Editing a minibinder against a 6-phosphogluconate dehydrogenase NADP-binding domain-containing protein

Target sequence: MEKKKIGFVGLGLMGSKMAGNLLSAGFAVIGYDVDRGKMEGLAREGCRSVEAPEGIAPLVDAIILSLPNSLVVNDVVENSLKLFDQKGKDLILIDTTTADPGMSEELSARLRNIGIEMARCRRQRHE

Starting sequence of the 65-residue binder: PVDFKKIFKKLKKKYPKEKLKAMFKNPDAETIIILLGLELGLSLKEAKEFYEFFMKEMEEEEAAE

The two are predicted to dock like this:
Amino acid sequence: MEKKKIGFVGLGLMGSKMAGNLLSAGFAVIGYDVDRGKMEGLAREGCRSVEAPEGIAPLVDAIILSLPNSLVVNDVVENSLKLFDQKGKDLILIDTTTADPGMSEELSARLRNIGIEMARCRRQRHE
Amino acid sequence: PVDFKKIFKKLKKKYPKEKLKAMFKNPDAETIIILLGLELGLSLKEAKEFYEFFMKEMEEEEAAE
């Protein structure tokens, strides 16, 4: 069974911990954050990084977002990852921090039109 | 329809019990188990349903110990 390649965008406190947990579970992770220090920290944990976020989608099977809010999610999806320019891509998007269900549903519908499935996943509250 | 018991058995064959327990207790269990379901051929919708099944089965196994 071949492990999925995972893109991870958003390496704040929670995002970096989640990326680390995915690496520990055996997934190959390609990370991106605008903050270079966060990317260097993740590299020490064994994660690859990219300089150009629009290059992530061609390299991965799924992208996980850990971002501050739905406005940032929409902006990253459209302008950084440029997912609406990725024709024919069989890609899955997992948003872990969406605060606005209505915006998330609208984005999901737009992505479905280009063959990208989107789901919302939450972190478990307790350990 | 997808047989989640069969999918769960595949995971138990691949992963030792201790690793499955670690995944069950991981704060990011939902994401991890969904990704594992996708690797096993489930659709995204099926993988989310499988996550609920996995958590219930692990809770029952833990209670029986």
């Amino acid at each position: 069974m071949e492990k999925k390649k995972i893109g991870f965008v958003g390496l704040g406190l929670m995002g970096s911990k989640m990326a680390g947990n995915l690496l520990s579970a055996g997934f190959a992770v390609i990370g991106y954050d605008v903050d270079r220090g966060k990317m260097e920290g993740l590299a020490r944990e064994g994660c690859r990084s990219v300089e150009a976020p629009e290059g992530i989608a061609p390299l991965v099977d799924a992208i996980i977002l850990s971002l501050p809010n739905s406005l940032v999610v929409n902006d990253v999806v459209e302008n950084s990852l440029k997912l609406f320019d990725q024709k024919g891509k069989d890609l899955i998007l997992i948003d872990t921090t969406t605060a606005d269900p209505g915006m998330s549903e609208e984005l999901s519908a737009r992505l479905r039109n280009i063959g990208i499935e989107m789901a919302r996943c939450r972190r478990q509250r307790h350990e | 329809p997808v047989d989640f018991k069969k999918i769960f058995k595949k995971l138990k064959k691949k992963y030792p019990k201790e690793k499955l327990k670690a995944m069950f207790k991981n704060p990011d269990a939902e994401t991890i188990i969904i990704l594992l379901g996708l690797e096993l051929g489930l659709s995204l919708k099926e993988a989310k349903e499988f996550y609920e099944f996995f958590m219930k089965e692990m809770e029952e196994e833990e209670a029986a110990e």

All structures and binding effects here are computed predictions, not experimental findings.

1. Problem: The starting design is the current lead. Its loop residue Asn26 hydrogen-bonds to and rests against target Asn21, Leu36 in helix 3 meets target Phe27, and Leu44 in helix 4 covers target Ile92, Glu117, Met118 and Ala119. What happens to binding with p.Asn26Thr + p.Leu36Val + p.Leu44Arg? Solution: Predicted binding deteriorates, so the lead stays. Thr26 keeps only the hydrogen bond, and Val36 still meets target Phe27. Arg44 forms a salt bridge with target Glu117 but leaves Ile92. Lost nonpolar contact may outweigh the new charge pair, though the edits cannot be separated.

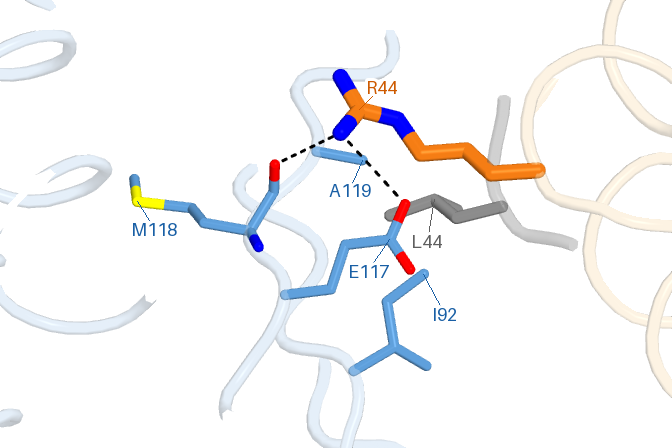
p.Leu44Arg beside target Ile92, Glu117, Met118 and Ala119, with the old side chain gray, the new one orange and target residues blue. Here and below, any dashes link polar atoms that lie close in one sampled model; the text follows the consensus of the predictions, so the two can differ.

2. Problem: In binder helix 3, Thr31 grazes target Met18, Leu22, Ile64, Thr96 and Cys121, while Ile32 lies against target Ala25 and Leu36 against target Phe27. Does p.Thr31Leu + p.Ile32Val + p.Leu36Met weaken or strengthen the grip? Solution: Neither, the predicted grip is essentially unchanged, and the lead stays. Val32 and Met36 keep their partners, and Leu31 settles against target Ile64, Thr96 and Cys121. Loop losses, including binder Asp28's salt bridge to target Arg123, may offset that packing.

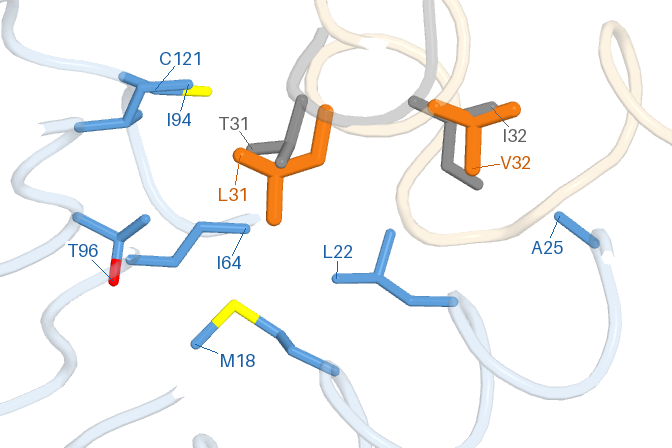
p.Thr31Leu + p.Ile32Val among target Met18, Leu22, Ala25, Ile64 and Cys121.

3. Problem: Binder Tyr15, in a loop, hydrogen-bonds to target Lys3. Should p.Tyr15Lys be considered a gain-of-binding variant? Solution: Yes, it is predicted to gain binding and becomes the current lead. Lys15 itself only brushes target Ala25, but binder Glu39 now contacts target Glu2, with a hydrogen bond between their backbones. Removing the ring may let the target's N-terminus settle against helix 3.

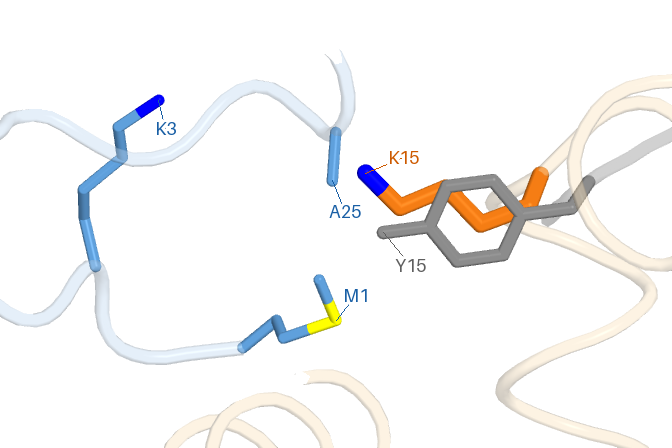
p.Tyr15Lys near target Met1, Lys3 and Ala25.

4. Problem: Binder Pro1 has no lasting target contact, and Lys25 in helix 2 skims target His126. Glu30 in helix 3 rests on target Cys121 and hydrogen-bonds to the Arg122 backbone. How would p.Pro1Ser + p.Lys25His + p.Glu30Gln fare against the current lead? Solution: Likely better, and all three edits carry forward. The new residues behave like the old ones, while binder Lys48 loses its hydrogen bond to the target's Arg120 backbone. The contacts do not explain the gain.

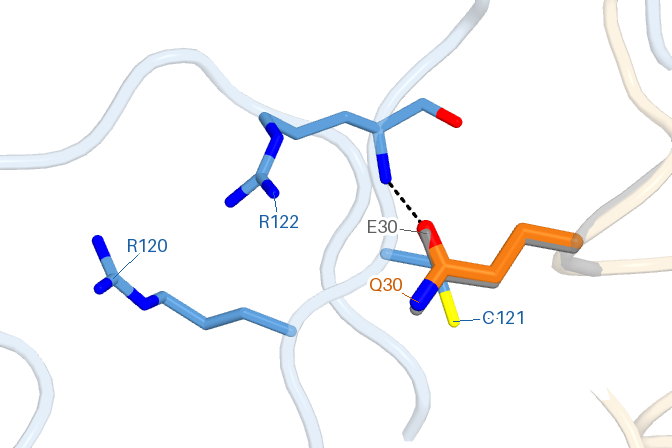
p.Glu30Gln beside target Arg120, Cys121 and Arg122.

5. Problem: Binder Glu39, in helix 3, contacts target Met1 through Lys4 and Phe27, hydrogen-bonding to the Glu2 and Lys4 backbones. Is binding preserved, improved or reduced following p.Glu39Asp? Solution: Reduced, in the prediction, and the edit is dropped. Asp39 retains only its contact with target Lys3 and its bond to the Lys4 backbone. Since the charge is unchanged, glutamate's extra reach probably matters.

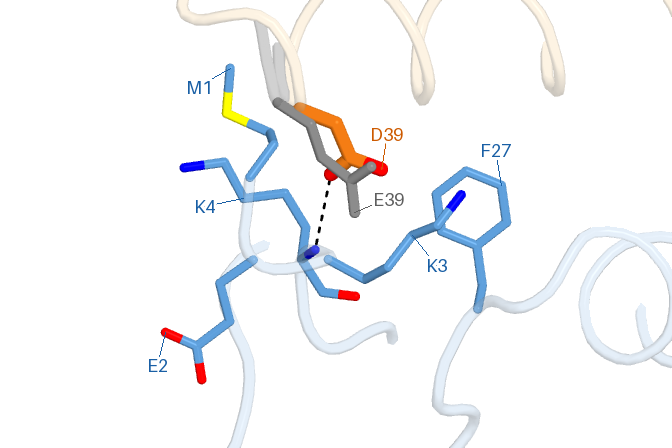
p.Glu39Asp with target Met1, Glu2, Lys3, Lys4 and Phe27.

6. Problem: In binder helix 2, Met23 grazes target Ala25 and His25 grazes target His126, while Glu39 holds the target's N-terminus. Is p.Met23Arg + p.His25Gln + p.Glu39Ile predicted to bind more strongly? Solution: No, it is predicted to bind far more weakly and is discarded. No reliable bound arrangement emerges, so new contacts cannot be described. Isoleucine lacks glutamate's reach and polar tip, making position 39 a plausible but unproven cause.

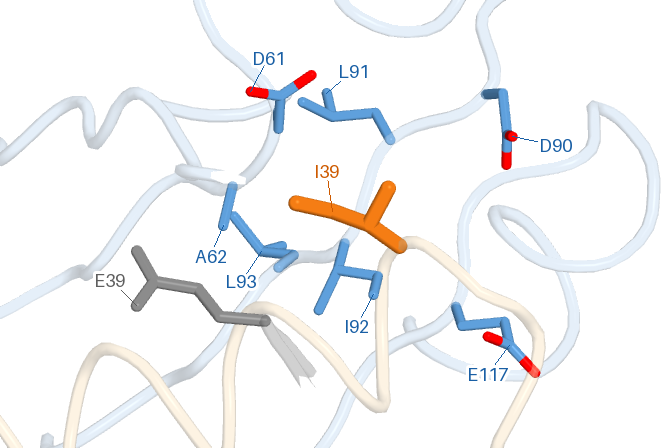
p.Glu39Ile, laid onto the earlier design's pose, with target Asp61, Ala62, Asp90 and Ile92.

7. Problem: In the binder loop, Asn26 bonds to target Asn21, and Pro27 shares a backbone hydrogen bond with target Gln124. Lys48 in helix 4 leans on target Ala119. What does p.Asn26Tyr + p.Pro27Gly + p.Lys48Gln do to binding? Solution: Predicted binding deteriorates sharply, and the lead holds. Tyr26 shifts to target Lys17, Gly27 loses the backbone bond, and Gln48 hardly reaches target Ala119. A bulky ring beside a flexible glycine may unsettle the loop.

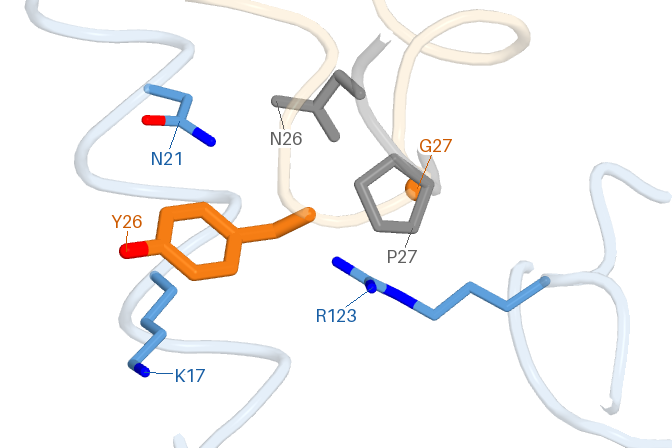
p.Asn26Tyr + p.Pro27Gly near target Lys17, Asn21 and Arg123, with the old binder laid onto the new pose.

8. Problem: Binder Leu38, in helix 3, sits against Ile92 on a target strand. Does p.Leu38Val loosen or tighten the grip? Solution: It loosens the predicted grip and is not kept. Val38 still meets target Ile92, but neighboring binder Glu39 loses target Met1 and the backbone bond to Glu2. Valine, shorter and less suited to helices, may subtly shift this end of helix 3.

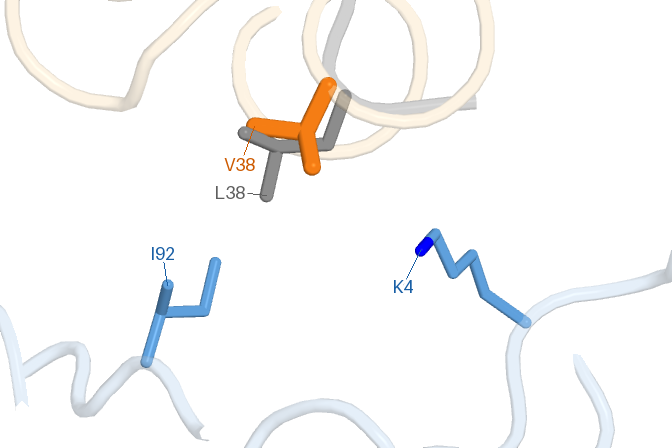
p.Leu38Val beside target Lys4 and Ile92.

9. Problem: Binder His25 skims target His126, Lys48 leans on target Ala119, and Glu60 in helix 4 has no persistent target partner. Does p.His25Lys + p.Lys48Met + p.Glu60Lys count as a gain-of-binding variant? Solution: No, the predicted effect is neutral, and the lead stays. The Lys25 backbone hydrogen-bonds to target His126, Met48 keeps target Ala119, and Lys60 remains free. These seem to be tolerant, peripheral positions.

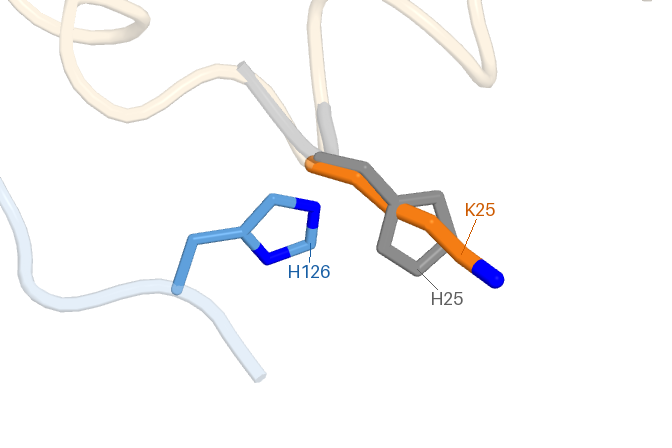
p.His25Lys beside target His126.

10. Problem: Binder Lys48 rests on target Ala119. Were the binder to carry p.Lys48Met alone, how would it fare? Solution: Likely on par with the current lead, which remains in place. Met48 makes the same contact, suggesting that a long side chain serves here with or without a charge.

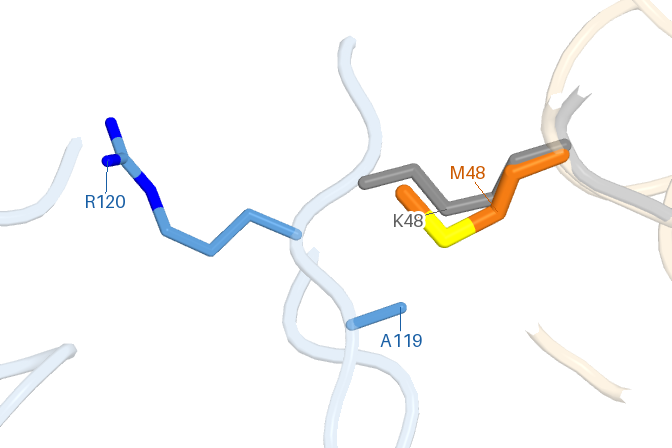
p.Lys48Met near target Ala119 and Arg120.

11. Problem: Along binder helix 3, Thr31 lightly touches target residues including Met18, Leu22 and Ile64. Leu35 nestles among target Ile6, Phe27 and Ile64, and Leu36 meets target Phe27. Is binding preserved, improved or reduced by p.Thr31Met + p.Leu35Thr + p.Leu36Phe? Solution: Greatly reduced, as modelled, so none is kept. Met31 presses against target Met18, Leu22 and Ile64, but Thr35 trades target Ile64 for Leu22, and Phe36 scarcely reaches target Phe27. A small polar residue probably suits this oily patch poorly, although any of the edits could contribute.

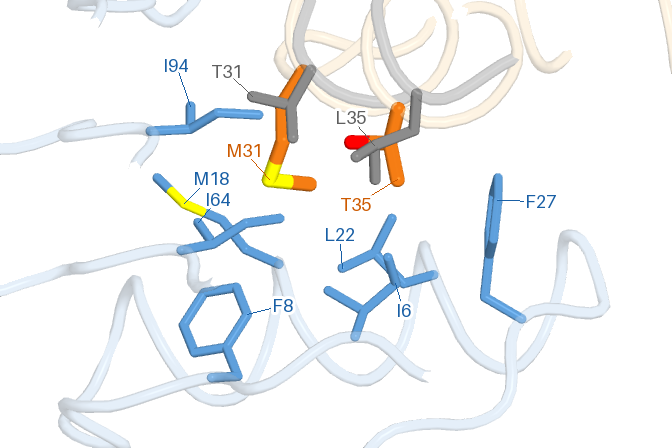
p.Leu35Thr + p.Thr31Met among target Ile6, Met18, Leu22, Phe27 and Ile64.

12. Problem: Binder Ile34 in helix 3 brushes target Ile94 and Cys121. In helix 4, Tyr51 hydrogen-bonds to target Gln124, and Met55 grazes target Gln124 and His126. Is p.Ile34Phe + p.Tyr51Asn + p.Met55Tyr predicted to bind more strongly? Solution: No, much weaker binding is predicted, and the lead stands. Phe34 contacts target Ile94, Ala119 and Cys121, Asn51 loses touch, and Tyr55 takes over the bond to target Gln124. Binder Glu39 loses target Met1 and Glu2, so the added bulk may push the partners out of register.

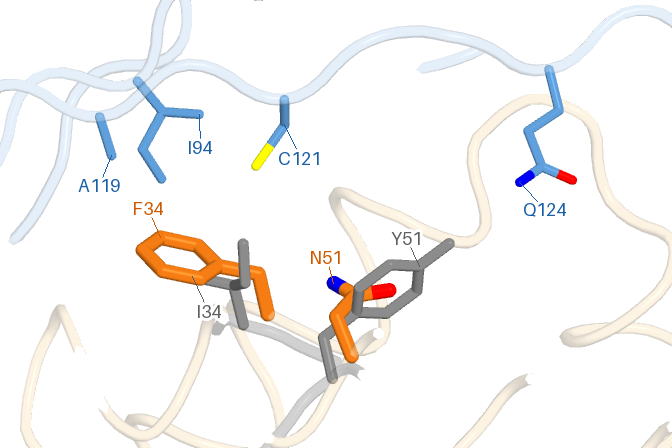
p.Ile34Phe + p.Tyr51Asn with target Ile94, Ala119, Cys121 and Gln124.

13. Problem: Binder Asn26 bonds to target Asn21, Gln30 touches target Cys121 and bonds to the Arg122 backbone, and Leu35 meets target Ile6, Phe27 and Ile64. What happens to binding with p.Asn26Leu + p.Gln30Glu + p.Leu35Ile? Solution: It probably deteriorates greatly, leaving the lead unchanged. Ile35 keeps its partners, but Leu26 and Glu30 stay in contact without those hydrogen bonds. Binder Pro27 and Asp28 also lose their bonds to target Gln124 and Arg123. The combined loss of polar contacts is a plausible explanation.

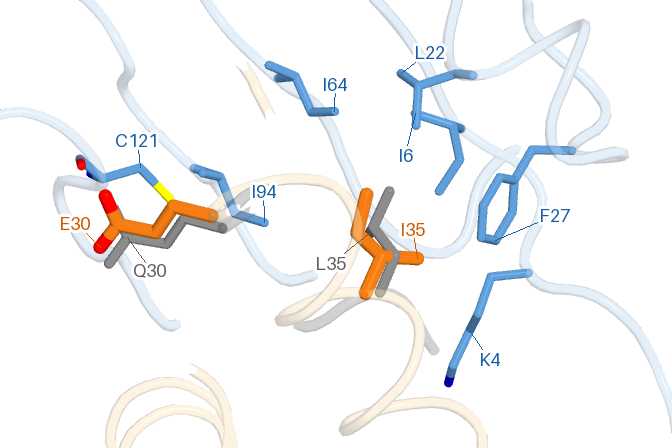
p.Leu35Ile + p.Gln30Glu among target Ile6, Phe27, Ile64 and Cys121.

14. Problem: Binder Lys14 in helix 1 rests on target Met1, Ile34 brushes target Ile94 and Cys121, and loop residue Ser43 has no stable target contact. Does p.Lys14Glu + p.Ile34Val + p.Ser43Lys weaken or strengthen the grip? Solution: It strengthens the predicted grip and becomes the current lead. Glu14 keeps target Met1, Val34 settles onto target Cys121, and Lys43 stays free. Binder Thr31 now rests on target Ile64, and binder Lys48 regains the target's Arg120 backbone. Valine may allow closer seating, and glutamate may suit the target's lysine-rich N-terminus, but neither is tested alone.

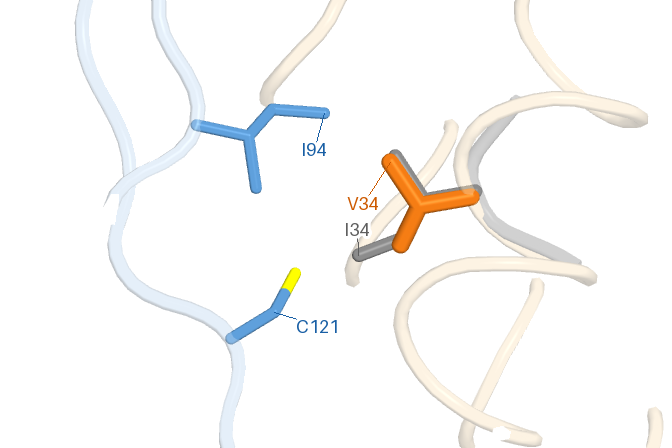
p.Ile34Val beside target Ile94 and Cys121.

15. Problem: On binder helix 3, Ile32 meets target Ala25, Leu35 meets target Ile6, Leu22, Phe27 and Ile64, and Leu40 meets target Met1. Should p.Ile32Glu + p.Leu35Ala + p.Leu40Phe be considered a gain-of-binding variant? Solution: No, it is predicted to lose binding heavily and is set aside. The complex is too uncertain to assign contacts. Adding a charge to this nonpolar face while shrinking its central leucine probably undermines the packing, though Phe40 may contribute too.

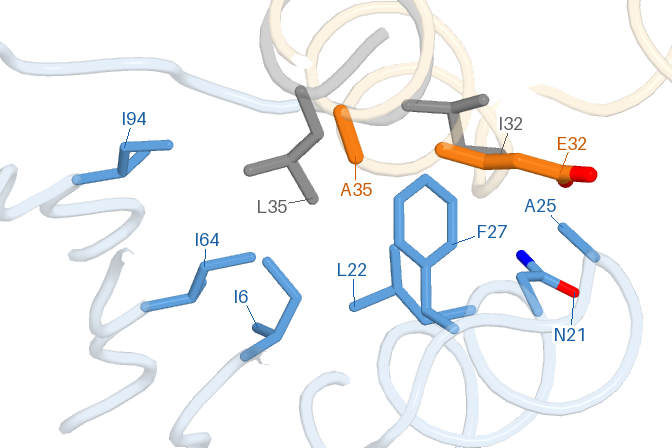
p.Leu35Ala + p.Ile32Glu with target Ile6, Leu22, Ala25, Phe27 and Ile64.

16. Problem: Binder loop residue Asp28 touches target Met18, hydrogen-bonds to target Asn21 and forms a salt bridge with target Arg123. How would p.Asp28Glu fare against the current lead? Solution: Likely far worse, so Asp28 stays. Glu28 preserves the salt bridge, but neither it nor binder Asn26 hydrogen-bonds to target Asn21. Binder Thr31 also loses target Ile64, and binder Leu35 loses target Leu22. The extra methylene appears to displace both the loop and helix 3.

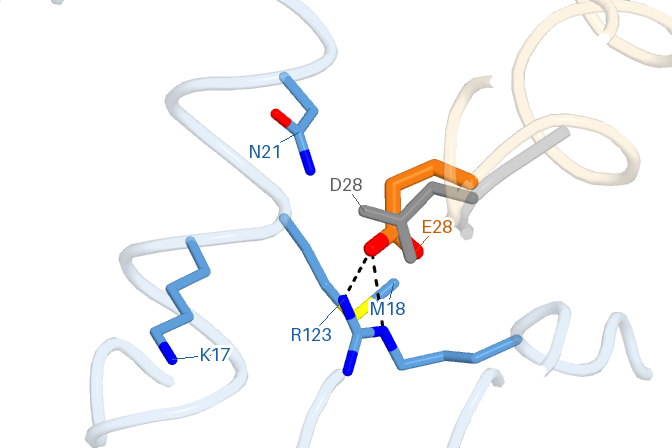
p.Asp28Glu among target Lys17, Met18, Asn21 and Arg123.

17. Problem: Binder Asn26 lies against target Asn21 and hydrogen-bonds to it. Is binding preserved, improved or reduced following p.Asn26Gln? Solution: Predicted binding is reduced, and the lead stays. Gln26 leaves target Asn21, and its backbone bonds to target His126 instead. The amide is the same, so asparagine's shorter length probably provides the fit.

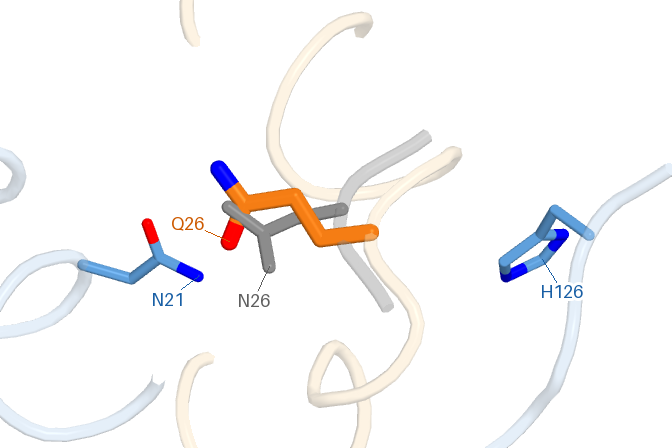
p.Asn26Gln with target Asn21 and His126.

The best design overall comes from round 14 and carries p.Pro1Ser + p.Lys14Glu + p.Tyr15Lys + p.Lys25His + p.Glu30Gln + p.Ile34Val + p.Ser43Lys. It is predicted to bind far better than the start, with a confidently modelled interface.

Its sequence: SVDFKKIFKKLKKEKPKEKLKAMFHNPDAQTIIVLLGLELGLKLKEAKEFYEFFMKEMEEEEAAE

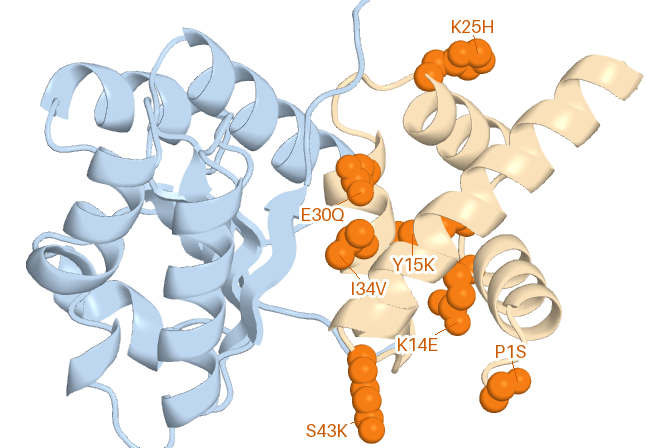
The whole final complex, with the target pale blue, the binder pale orange and side chains that differ from the start as orange spheres.

What does this target want from a binder? The predictions favor an aliphatic face on helix 3: Leu35 among target Ile6, Leu22, Phe27 and Ile64, flanked by binder Ile32, Leu36 and Leu38. Binder Leu44 extends that surface over target Ile92 and Ala119. Valine at binder position 34 and glutamine at 30 sit against target Cys121, though both arrive alongside other edits.

At the polar edges, the predictions favor exact lengths. Short binder Asn26 and Asp28 fit target Asn21, with Asp28 also pairing with target Arg123, while the longer binder Glu39 spans the target's N-terminus. Binder Pro27 and Tyr51 bond to target Gln124. Lysine outperforms tyrosine at binder position 15, and position 48 accepts lysine or methionine.

The clearest things to avoid are lengthening binder residues 26 or 28 and shortening 38 or 39, each predicted to cost binding on its own. Combined edits also argue, less directly, against polar or tiny residues at 35, charges at 32 or 44, and aromatic bulk at 34 or 36.